# Nanobody substitutions against an antibiotic biosynthesis monooxygenase

An arginine, long and positively charged, sits on a β-strand of the target, an antibiotic biosynthesis monooxygenase from Nitrososphaerota. The site around it also includes a histidine-rich helical stretch and a loop bearing an aspartate. All structures and binding outcomes described here come from computational prediction, and none has been measured in the laboratory.

Target sequence: MFVMIADIQLKEGVEDDFKNWFAESNKVLCNFPGFISRKFLKSSDGTYRILVEHESKETFIKMHQSPEHEKVHPTGHSFMSADPQRKTYEVAAE

Starting nanobody sequence: QVQLVESGGGLVQPGRSLRLSCAASGYSIRYYPMAWYRQAPGKQRELVASITSFLDTNYADSVKGRFTISRDNGKNTVYLQMNSLKPEDTAVYYCNVGTLLYWGQGTQVTVSS

Predicted structure:
């Protein structure tokens, strides 16, 4: 199982719009082979993350390279004040 | 299918310049950070230069003032202008998109008398 965590910075005042975009984008991306989950997270100190779980790195990359992802990505990026900072993980224990 | 193709490498004398190109196909680079890495034989791959989708740049200390990263989103291409080349710049240079996601095949740069 493959996990990607992205640190997200949003423009001021767009959190609710971003949440709406995120939910709509999940409707598109959840249909990809290997998709497990995709969540937008807010910490108690107000920082944001996206957590993505996939069956493998390969299935994640295929989803991320897809025309469907390319359709939704520009809008999501338009809410951001910086590029996402990504780290990837293999699940070490459950 | 996403492809990254690096070009512009070669054998050059110290003090000369090269310009590397990384042409992307199968997706748009507009909304992604781009970077150049290099790997010398027997060494770990190291970051050389990066450029965000907001056009902010960053450079390894060893190349600051000599190398310039740029992007042309209309041509779907990122560049590395390498001036005042030194023997220690000898490596395979790799283009990277999205920090983690896509790598090119690499282009060899050799700086030798």
């Amino acid at each position: 199982m493959f996990v990607m965590i992205a640190d997200i910075q949003l423009k001021e005042g767009v959190e609710d719009d971003f949440k709406n975009w995120f939910a709509e984008s999940n409707k598109v991306l959840c249909n990809f082979p290997g998709f497990i989950s995709r969540k937008f997270l807010k910490s108690s100190d107000g920082t944001y993350r996206i957590l993505v779980e996939h069956e493998s790195k390969e299935t994640f990359i295929k989803m991320h390279q897809s025309p469907e992802h390319e359709k939704v990505h520009p809008t999501g990026h338009s809410f951001m004040s910086a590029d996402p900072q990504r780290k990837t993980y293999e699940v070490a224990a459950e | 299918q996403v492809q990254l193709v690096e070009s512009g490498g070669g054998l050059v004398q110290p003090g000369r310049s090269l310009r590397l190109s990384c042409a992307a196909s199968g997706y748009s680079i507009r909304y992604y950070p781009m970077a150049w890495y290099r790997q010398a034989p027997g060494k770990q791959r190291e970051l050389v230069a990066s450029i965000t989708s907001f056009l902010d740049t960053n450079y390894a200390d060893s190349v600051k003032g000599r190398f310039t990263i740029s992007r042309d989103n209309g041509k779907n291409t990122v560049y590395l202008q390498m001036n005042s080349l030194k023997p220690e710049d000898t490596a395979v240079y790799y283009c990277n998109v999205g920090t983690l996601l896509y790598w090119g095949q690499g282009t060899q740069v050799t700086v030798s008398s």

Residues are numbered sequentially along each chain, without an antibody numbering scheme. In the starting model, the nanobody's CDR1 lies mainly along the target's helical stretch from Glu70 to His77, and CDR2 meets the loop around target Asp83. CDR3 reaches both the strand arginine, Arg86, and the helix carrying Ile61, His64 and Gln65. Each variant is built from and compared with the reference, the best design up to that point.

## Ser28 to Thr

Changing Ser28 to Thr in CDR1 is predicted to leave binding essentially unchanged. The serine only grazes target Glu70, whereas the threonine makes a backbone hydrogen bond with it. That bond brings no evident gain, and the starting design remains the reference.

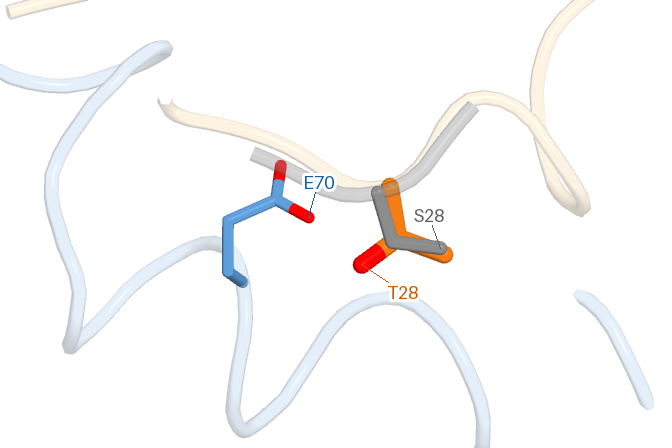
Ser28 to Thr beside target Glu70, with the old side chain in gray, the new one in orange and the target in blue. The close-ups each come from a single predicted structure, whose polar contacts are dashed; a bond that most other predictions lack is treated as absent in the text.

## Leu100 to Asp

The CDR3 substitution Leu100 to Asp is predicted to strengthen binding. Leucine rests against target Arg86, while aspartate lies against Lys87 and hydrogen bonds to both the backbone and the side chain of Thr88. Binder Tyr32 now packs on Arg86, and binder Thr99 gains packing on Gln85 and a hydrogen bond to the Arg86 backbone.

A short hydrogen-bond acceptor appears to suit this polar, positively charged strand better than a hydrocarbon side chain does. This variant becomes the reference.

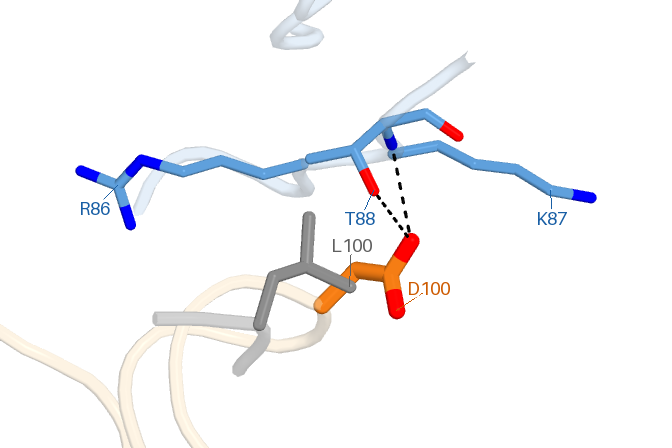
Leu100 to Asp with target Arg86, Lys87 and Thr88.

## Ser28 to Thr, Pro33 to Gln and Gly98 to Ala

Together, Ser28 to Thr and Pro33 to Gln in CDR1 and Gly98 to Ala in CDR3 are predicted to boost binding. Thr28 hydrogen bonds to target Glu70. Gln33 keeps the proline's packing on target Asp83 and adds a backbone hydrogen bond to it, along with a hydrogen bond to Gln85. Ala98 puts a methyl group against target Arg86, which glycine hardly reaches. Binder Thr99 also gains packing on Arg86, as does binder Leu101 on His64.

Unlike proline, glutamine offers hydrogen-bond donors, which plausibly helps here. Thr28 made little difference alone, but the gain cannot be assigned to any one substitution. All three enter the new reference.

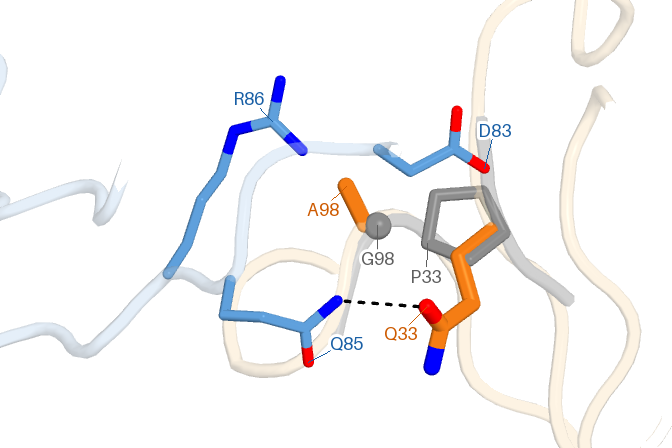
Pro33 to Gln and Gly98 to Ala with target Asp83, Gln85 and Arg86.

## Thr52 to Gln, Ala98 to Pro and Asp100 to Gln

Combining Thr52 to Gln in CDR2 with Ala98 to Pro and Asp100 to Gln in CDR3 is predicted to weaken binding sharply. The variant has no reliable modelled placement, so its contacts are unknown. In the reference, Thr52 only brushes target Asp83, Ala98 meets Arg86, and Asp100 bonds to Thr88. Proline may distort CDR3, and the longer, neutral Gln100 may fit the strand poorly, but these effects cannot be separated. The reference stands.

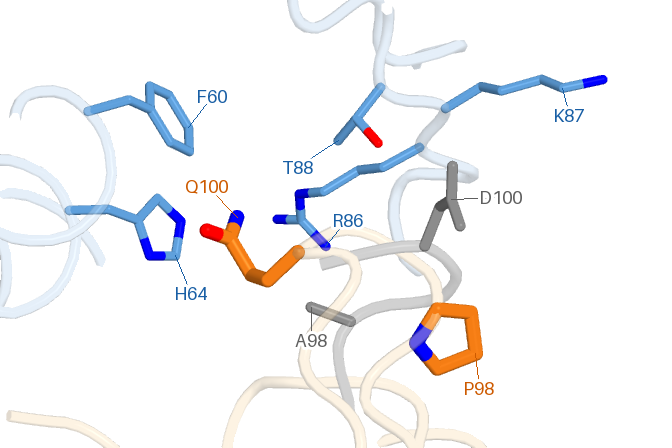
Asp100 to Gln and Ala98 to Pro, laid onto the earlier design's pose, with target Phe60, His64, Arg86, Lys87 and Thr88.

## Asp100 to Gly

On its own, Asp100 to Gly is predicted to diminish binding. Glycine makes no lasting contact with the target, giving up the packing on Lys87 and the hydrogen bonds to Thr88. Binder Thr99 also loses its packing on target Arg86. The aspartate side chain therefore seems to help hold CDR3 against the strand, and it is retained.

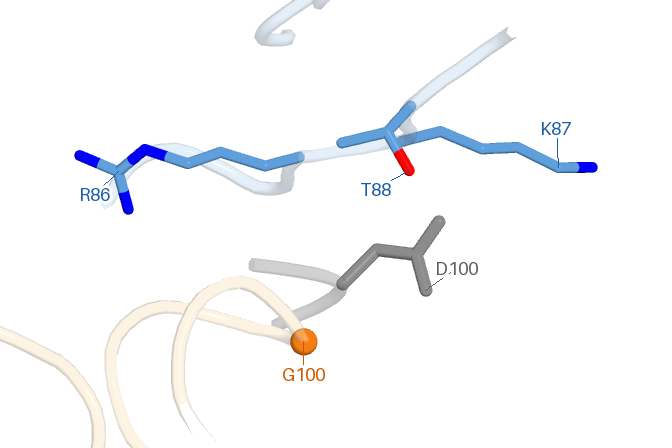
Asp100 to Gly with target Arg86, Lys87 and Thr88.

## Ser53 to Tyr

Replacing Ser53 with Tyr in CDR2 is predicted to weaken binding greatly, and the complex can no longer be modelled with confidence. The serine hydrogen bonds to target His77 and Asp83, linking the helix and the loop. Tyrosine also has a hydroxyl, but carries it at the end of a bulky ring that probably cannot fit the same space. Ser53 stays.

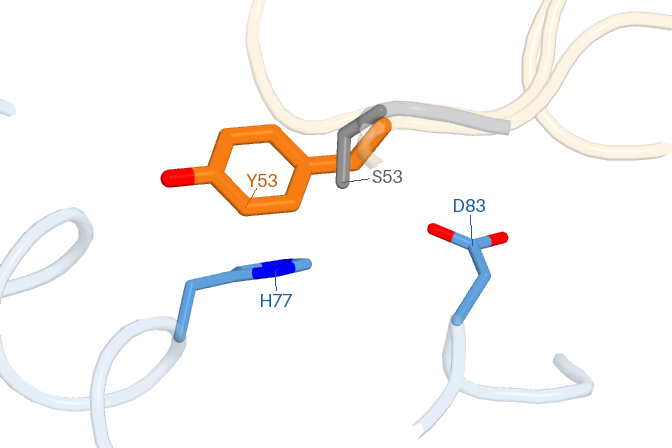
Ser53 to Tyr with target His77 and Asp83.

## Tyr102 to Arg

At the end of CDR3, Tyr102 to Arg is predicted to diminish binding severely. Tyrosine packs on target Ile61 and His64 and hydrogen bonds to His64, whereas arginine offers only a hydrogen bond to Gln65.

Contacts shift elsewhere too. Binder Tyr31 trades its backbone hydrogen bond from target His77 to His73, and binder Tyr32 leaves His64 and bonds to Glu70. Binder Val2 loses its backbone hydrogen bond to target Gln65. A flexible, charged chain appears to be a poor substitute for a ring on this helix, and the reference is unchanged.

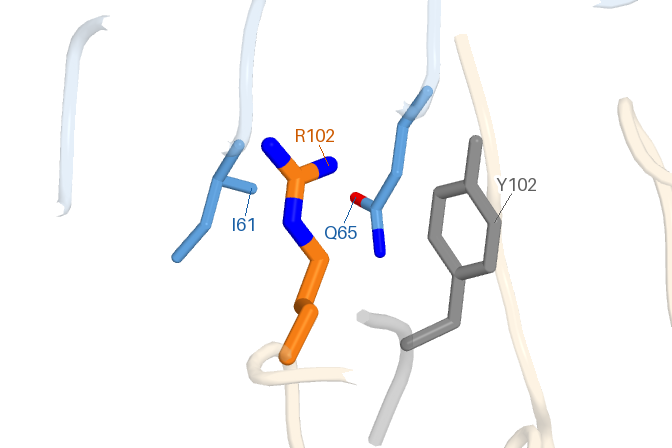
Tyr102 to Arg, with the old binder laid onto the new pose, beside target Ile61 and Gln65.

## Tyr27 to His, Tyr31 to Ile and Leu101 to His

A variant with Tyr27 to His and Tyr31 to Ile in CDR1 and Leu101 to His in CDR3 is predicted to weaken binding markedly. Its position on the target is uncertain. In the reference, Tyr27 makes only slight contact, but Tyr31 lies across target His73, Pro74 and His77, and Leu101 sits against Phe60, His64 and Arg86. Losing the flat ring at 31 or adding polarity at 101 could each be costly, though neither is tested alone. None of the substitutions is kept.

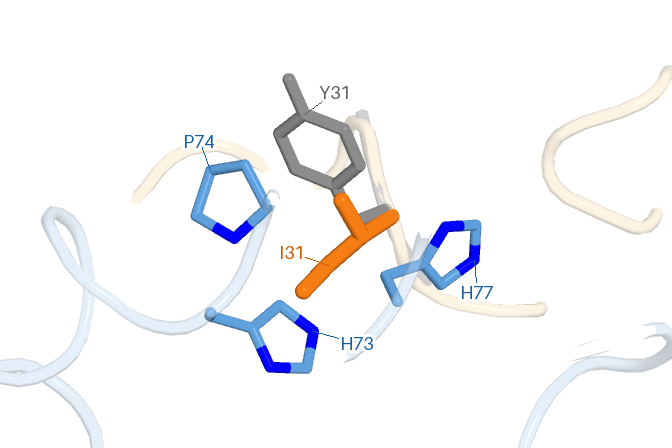
Tyr31 to Ile, laid onto the earlier design's pose, with target His73, Pro74 and His77.

## Gln33 to Ser, Thr99 to Asp and Asp100 to Gly

Gln33 to Ser in CDR1, combined with Thr99 to Asp and Asp100 to Gly in CDR3, is predicted to diminish binding. Ser33 hydrogen bonds to target Asp83 but no longer reaches Gln85. Asp99 reproduces the threonine's contacts with target Gln85 and Arg86, while Gly100 again makes no stable contact.

Gly100 is unfavorable by itself and could account for the decline. Moving the negative charge one position earlier does not rescue it in this variant, so the reference holds.

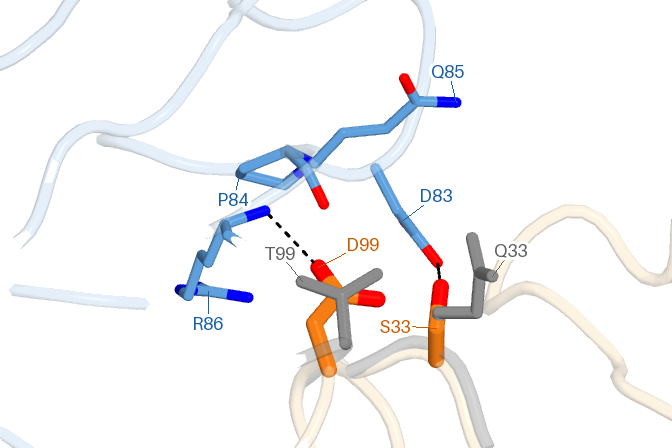
Thr99 to Asp and Gln33 to Ser with target Asp83, Pro84, Gln85 and Arg86.

## Tyr102 to Glu

Tyr102 to Glu is predicted to weaken binding substantially. Glutamate merely skims target Ile61 and Gln65 and loses the tyrosine's hold on His64. Along the strand, binder Tyr32 comes off Arg86, and binder Thr99 loses its Gln85 packing and its bond to the Arg86 backbone. Since side chains of either charge fare badly at 102, the tyrosine's ring and hydroxyl are probably what matter. Tyr102 is kept.

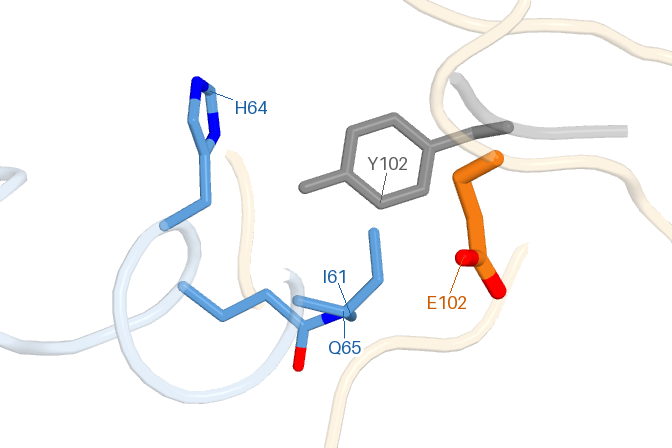
Tyr102 to Glu with target Ile61, His64 and Gln65.

## Tyr32 to Val

Shortening Tyr32 to Val in CDR1 is predicted to diminish binding. The tyrosine spans target His64, His73 and Arg86, while valine makes only glancing contacts with His73, Asp83 and Arg86. Binder Tyr27 picks up His64, but binder Tyr31, Gln33 and Ala98 lose their packing on His73, Asp83 and Arg86, respectively. The large ring seems to fill the space between helices and strand and to support its neighbors. The variant is set aside.

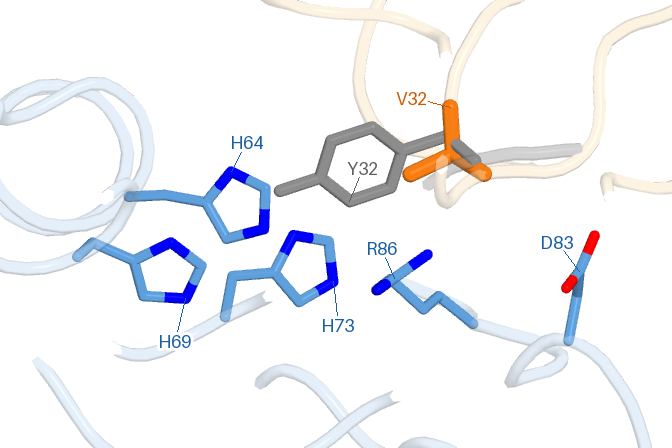
Tyr32 to Val with target His64, His69, His73, Asp83 and Arg86.

## Asp100 to Ala

The substitution Asp100 to Ala is predicted to weaken binding. Like glycine, alanine has no persistent contact in place of those with target Lys87 and Thr88. Binder Tyr32 and Ala98 lose their packing on Arg86, and binder Thr99 its packing on Gln85, although binder Tyr27 gains contacts with His64 and Gln65.

Leucine, glycine and alanine all trail aspartate here, which points to the carboxylate rather than to side-chain size or backbone flexibility alone. Asp100 remains in the reference.

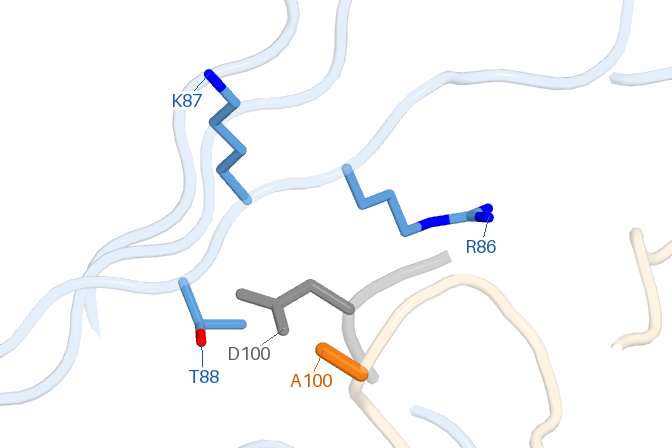
Asp100 to Ala with target Arg86, Lys87 and Thr88.

## Thr52 to Lys, Thr99 to Tyr and Leu101 to Asp

Introducing Thr52 to Lys in CDR2 with Thr99 to Tyr and Leu101 to Asp in CDR3 is predicted to diminish binding drastically. No dependable arrangement of the complex emerges. Thr52 contributes little direct contact in the reference, but Thr99 lies close against target Gln85 and Arg86, where tyrosine may be too large. Asp101 would bring a charge next to the hydrophobic ring of target Phe60. The cause remains unresolved, and the variant is dropped.

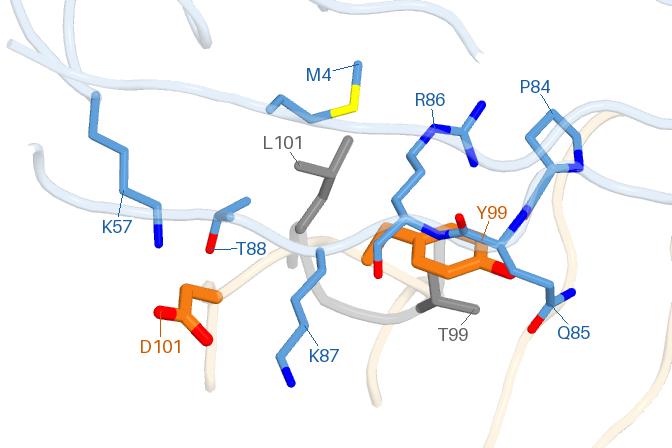
Thr99 to Tyr and Leu101 to Asp, laid onto the earlier design's pose, with target Met4, Lys57 and Pro84 through Thr88.

## Gly26 to Ile

At the start of CDR1, Gly26 to Ile is predicted to boost binding. Glycine scarcely meets target Gln65, whereas isoleucine packs against it. Binder Tyr27 settles onto Gln65 and Ser66, and framework Val2 gains packing on target Ile61 while losing its backbone hydrogen bond to Gln65. The added nonpolar surface probably seats this edge of the nanobody more snugly on the helix. The variant becomes the reference.

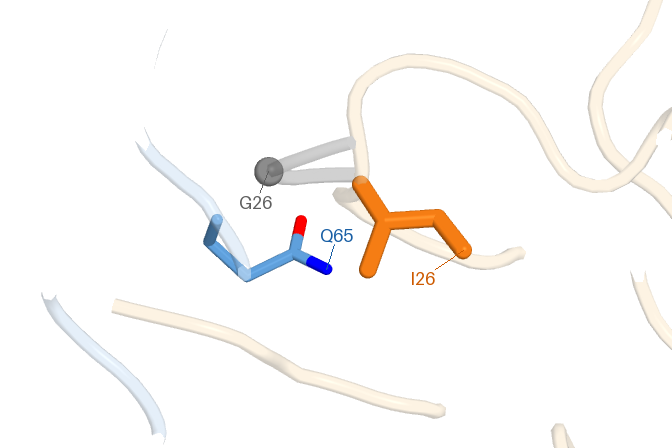
Gly26 to Ile with target Gln65.

## Phe54 to Tyr

In CDR2, Phe54 to Tyr is predicted to have little effect on binding. Both rings pack on target Ser81, Ala82 and Asp83. Tyrosine adds a hydrogen bond to the backbone of target Met80 but loses the packing on His77, and these changes may offset each other. The reference keeps Phe54.

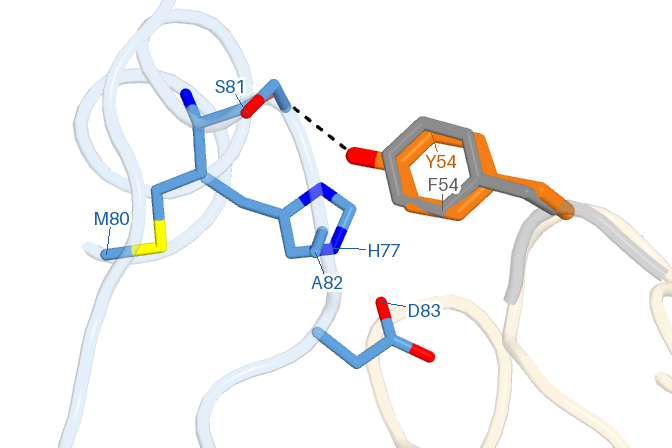
Phe54 to Tyr with target His77, Met80, Ser81, Ala82 and Asp83.

## Tyr27 to Leu, Tyr32 to Glu and Leu101 to Phe

Making Tyr27 to Leu and Tyr32 to Glu in CDR1 alongside Leu101 to Phe in CDR3 is predicted to weaken binding by a wide margin. Leu27 gives up the tyrosine's packing on target Gln65, Ser66, Pro67 and Glu70. Glu32 forms a salt bridge with target Arg86 but leaves His64 and His73. Phe101 preserves the leucine's contacts and also reaches Thr88. Binder Tyr31 and Gln33 lose hydrogen bonds to His77 and Gln85, respectively, and binder Thr99 loses its packing on Gln85.

The salt bridge apparently cannot make up for the lost aromatic packing, although no single substitution can be blamed. The reference is retained.

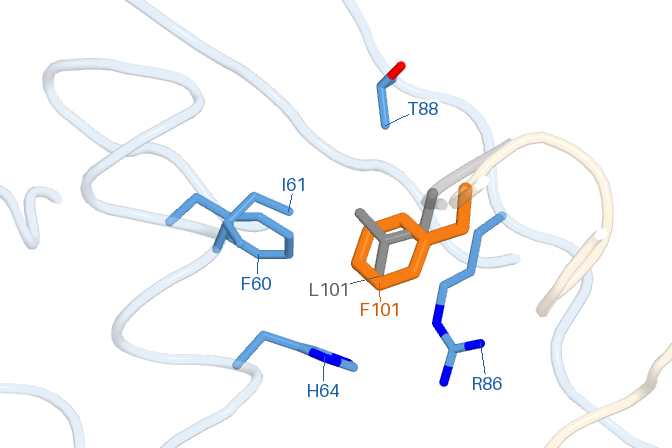
Leu101 to Phe with target Phe60, Ile61, His64, Arg86 and Thr88.

## Final design

The best design carries Gly26 to Ile, Ser28 to Thr, Pro33 to Gln, Gly98 to Ala and Leu100 to Asp. Together these are predicted to strengthen binding greatly over the start, and the interface is modelled with confidence.

Final nanobody sequence: QVQLVESGGGLVQPGRSLRLSCAASIYTIRYYQMAWYRQAPGKQRELVASITSFLDTNYADSVKGRFTISRDNGKNTVYLQMNSLKPEDTAVYYCNVATDLYWGQGTQVTVSS

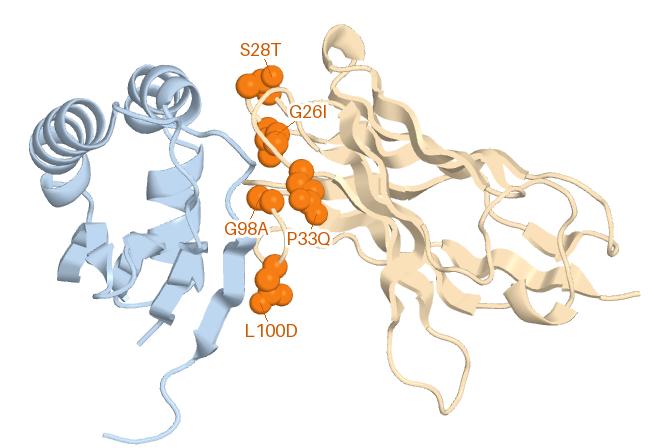
The final complex, with the target in pale blue, the binder in pale orange and the side chains that differ from the start as orange spheres.

## What the target wants from a binder

Along the target's strand, the predictions favor aspartate at binder position 100, hydrogen bonded to Thr88, with compact Ala98 and Thr99 against Arg86. At the Asp83 loop they favor a small hydrogen-bonding residue at binder position 53 and a ring, either Phe or Tyr, at 54. Binder Gln33 adds polar contacts here, though its benefit, like that of Ala98, is seen only in combination.

On the target's helices, the predictions favor binder Tyr102 against Ile61 and His64, Tyr32 spanning His64, His73 and Arg86, and a nonpolar side chain such as Ile26 against Gln65. Binder Tyr27, Tyr31 and Leu101 supply further packing, but none is tested alone.

The predictions argue against a charged residue at 102, a bulky one at 53, a small one at 32, and loss of the carboxylate at 100. They give no support to trading an aromatic ring's broad packing for an isolated hydrogen bond or salt bridge.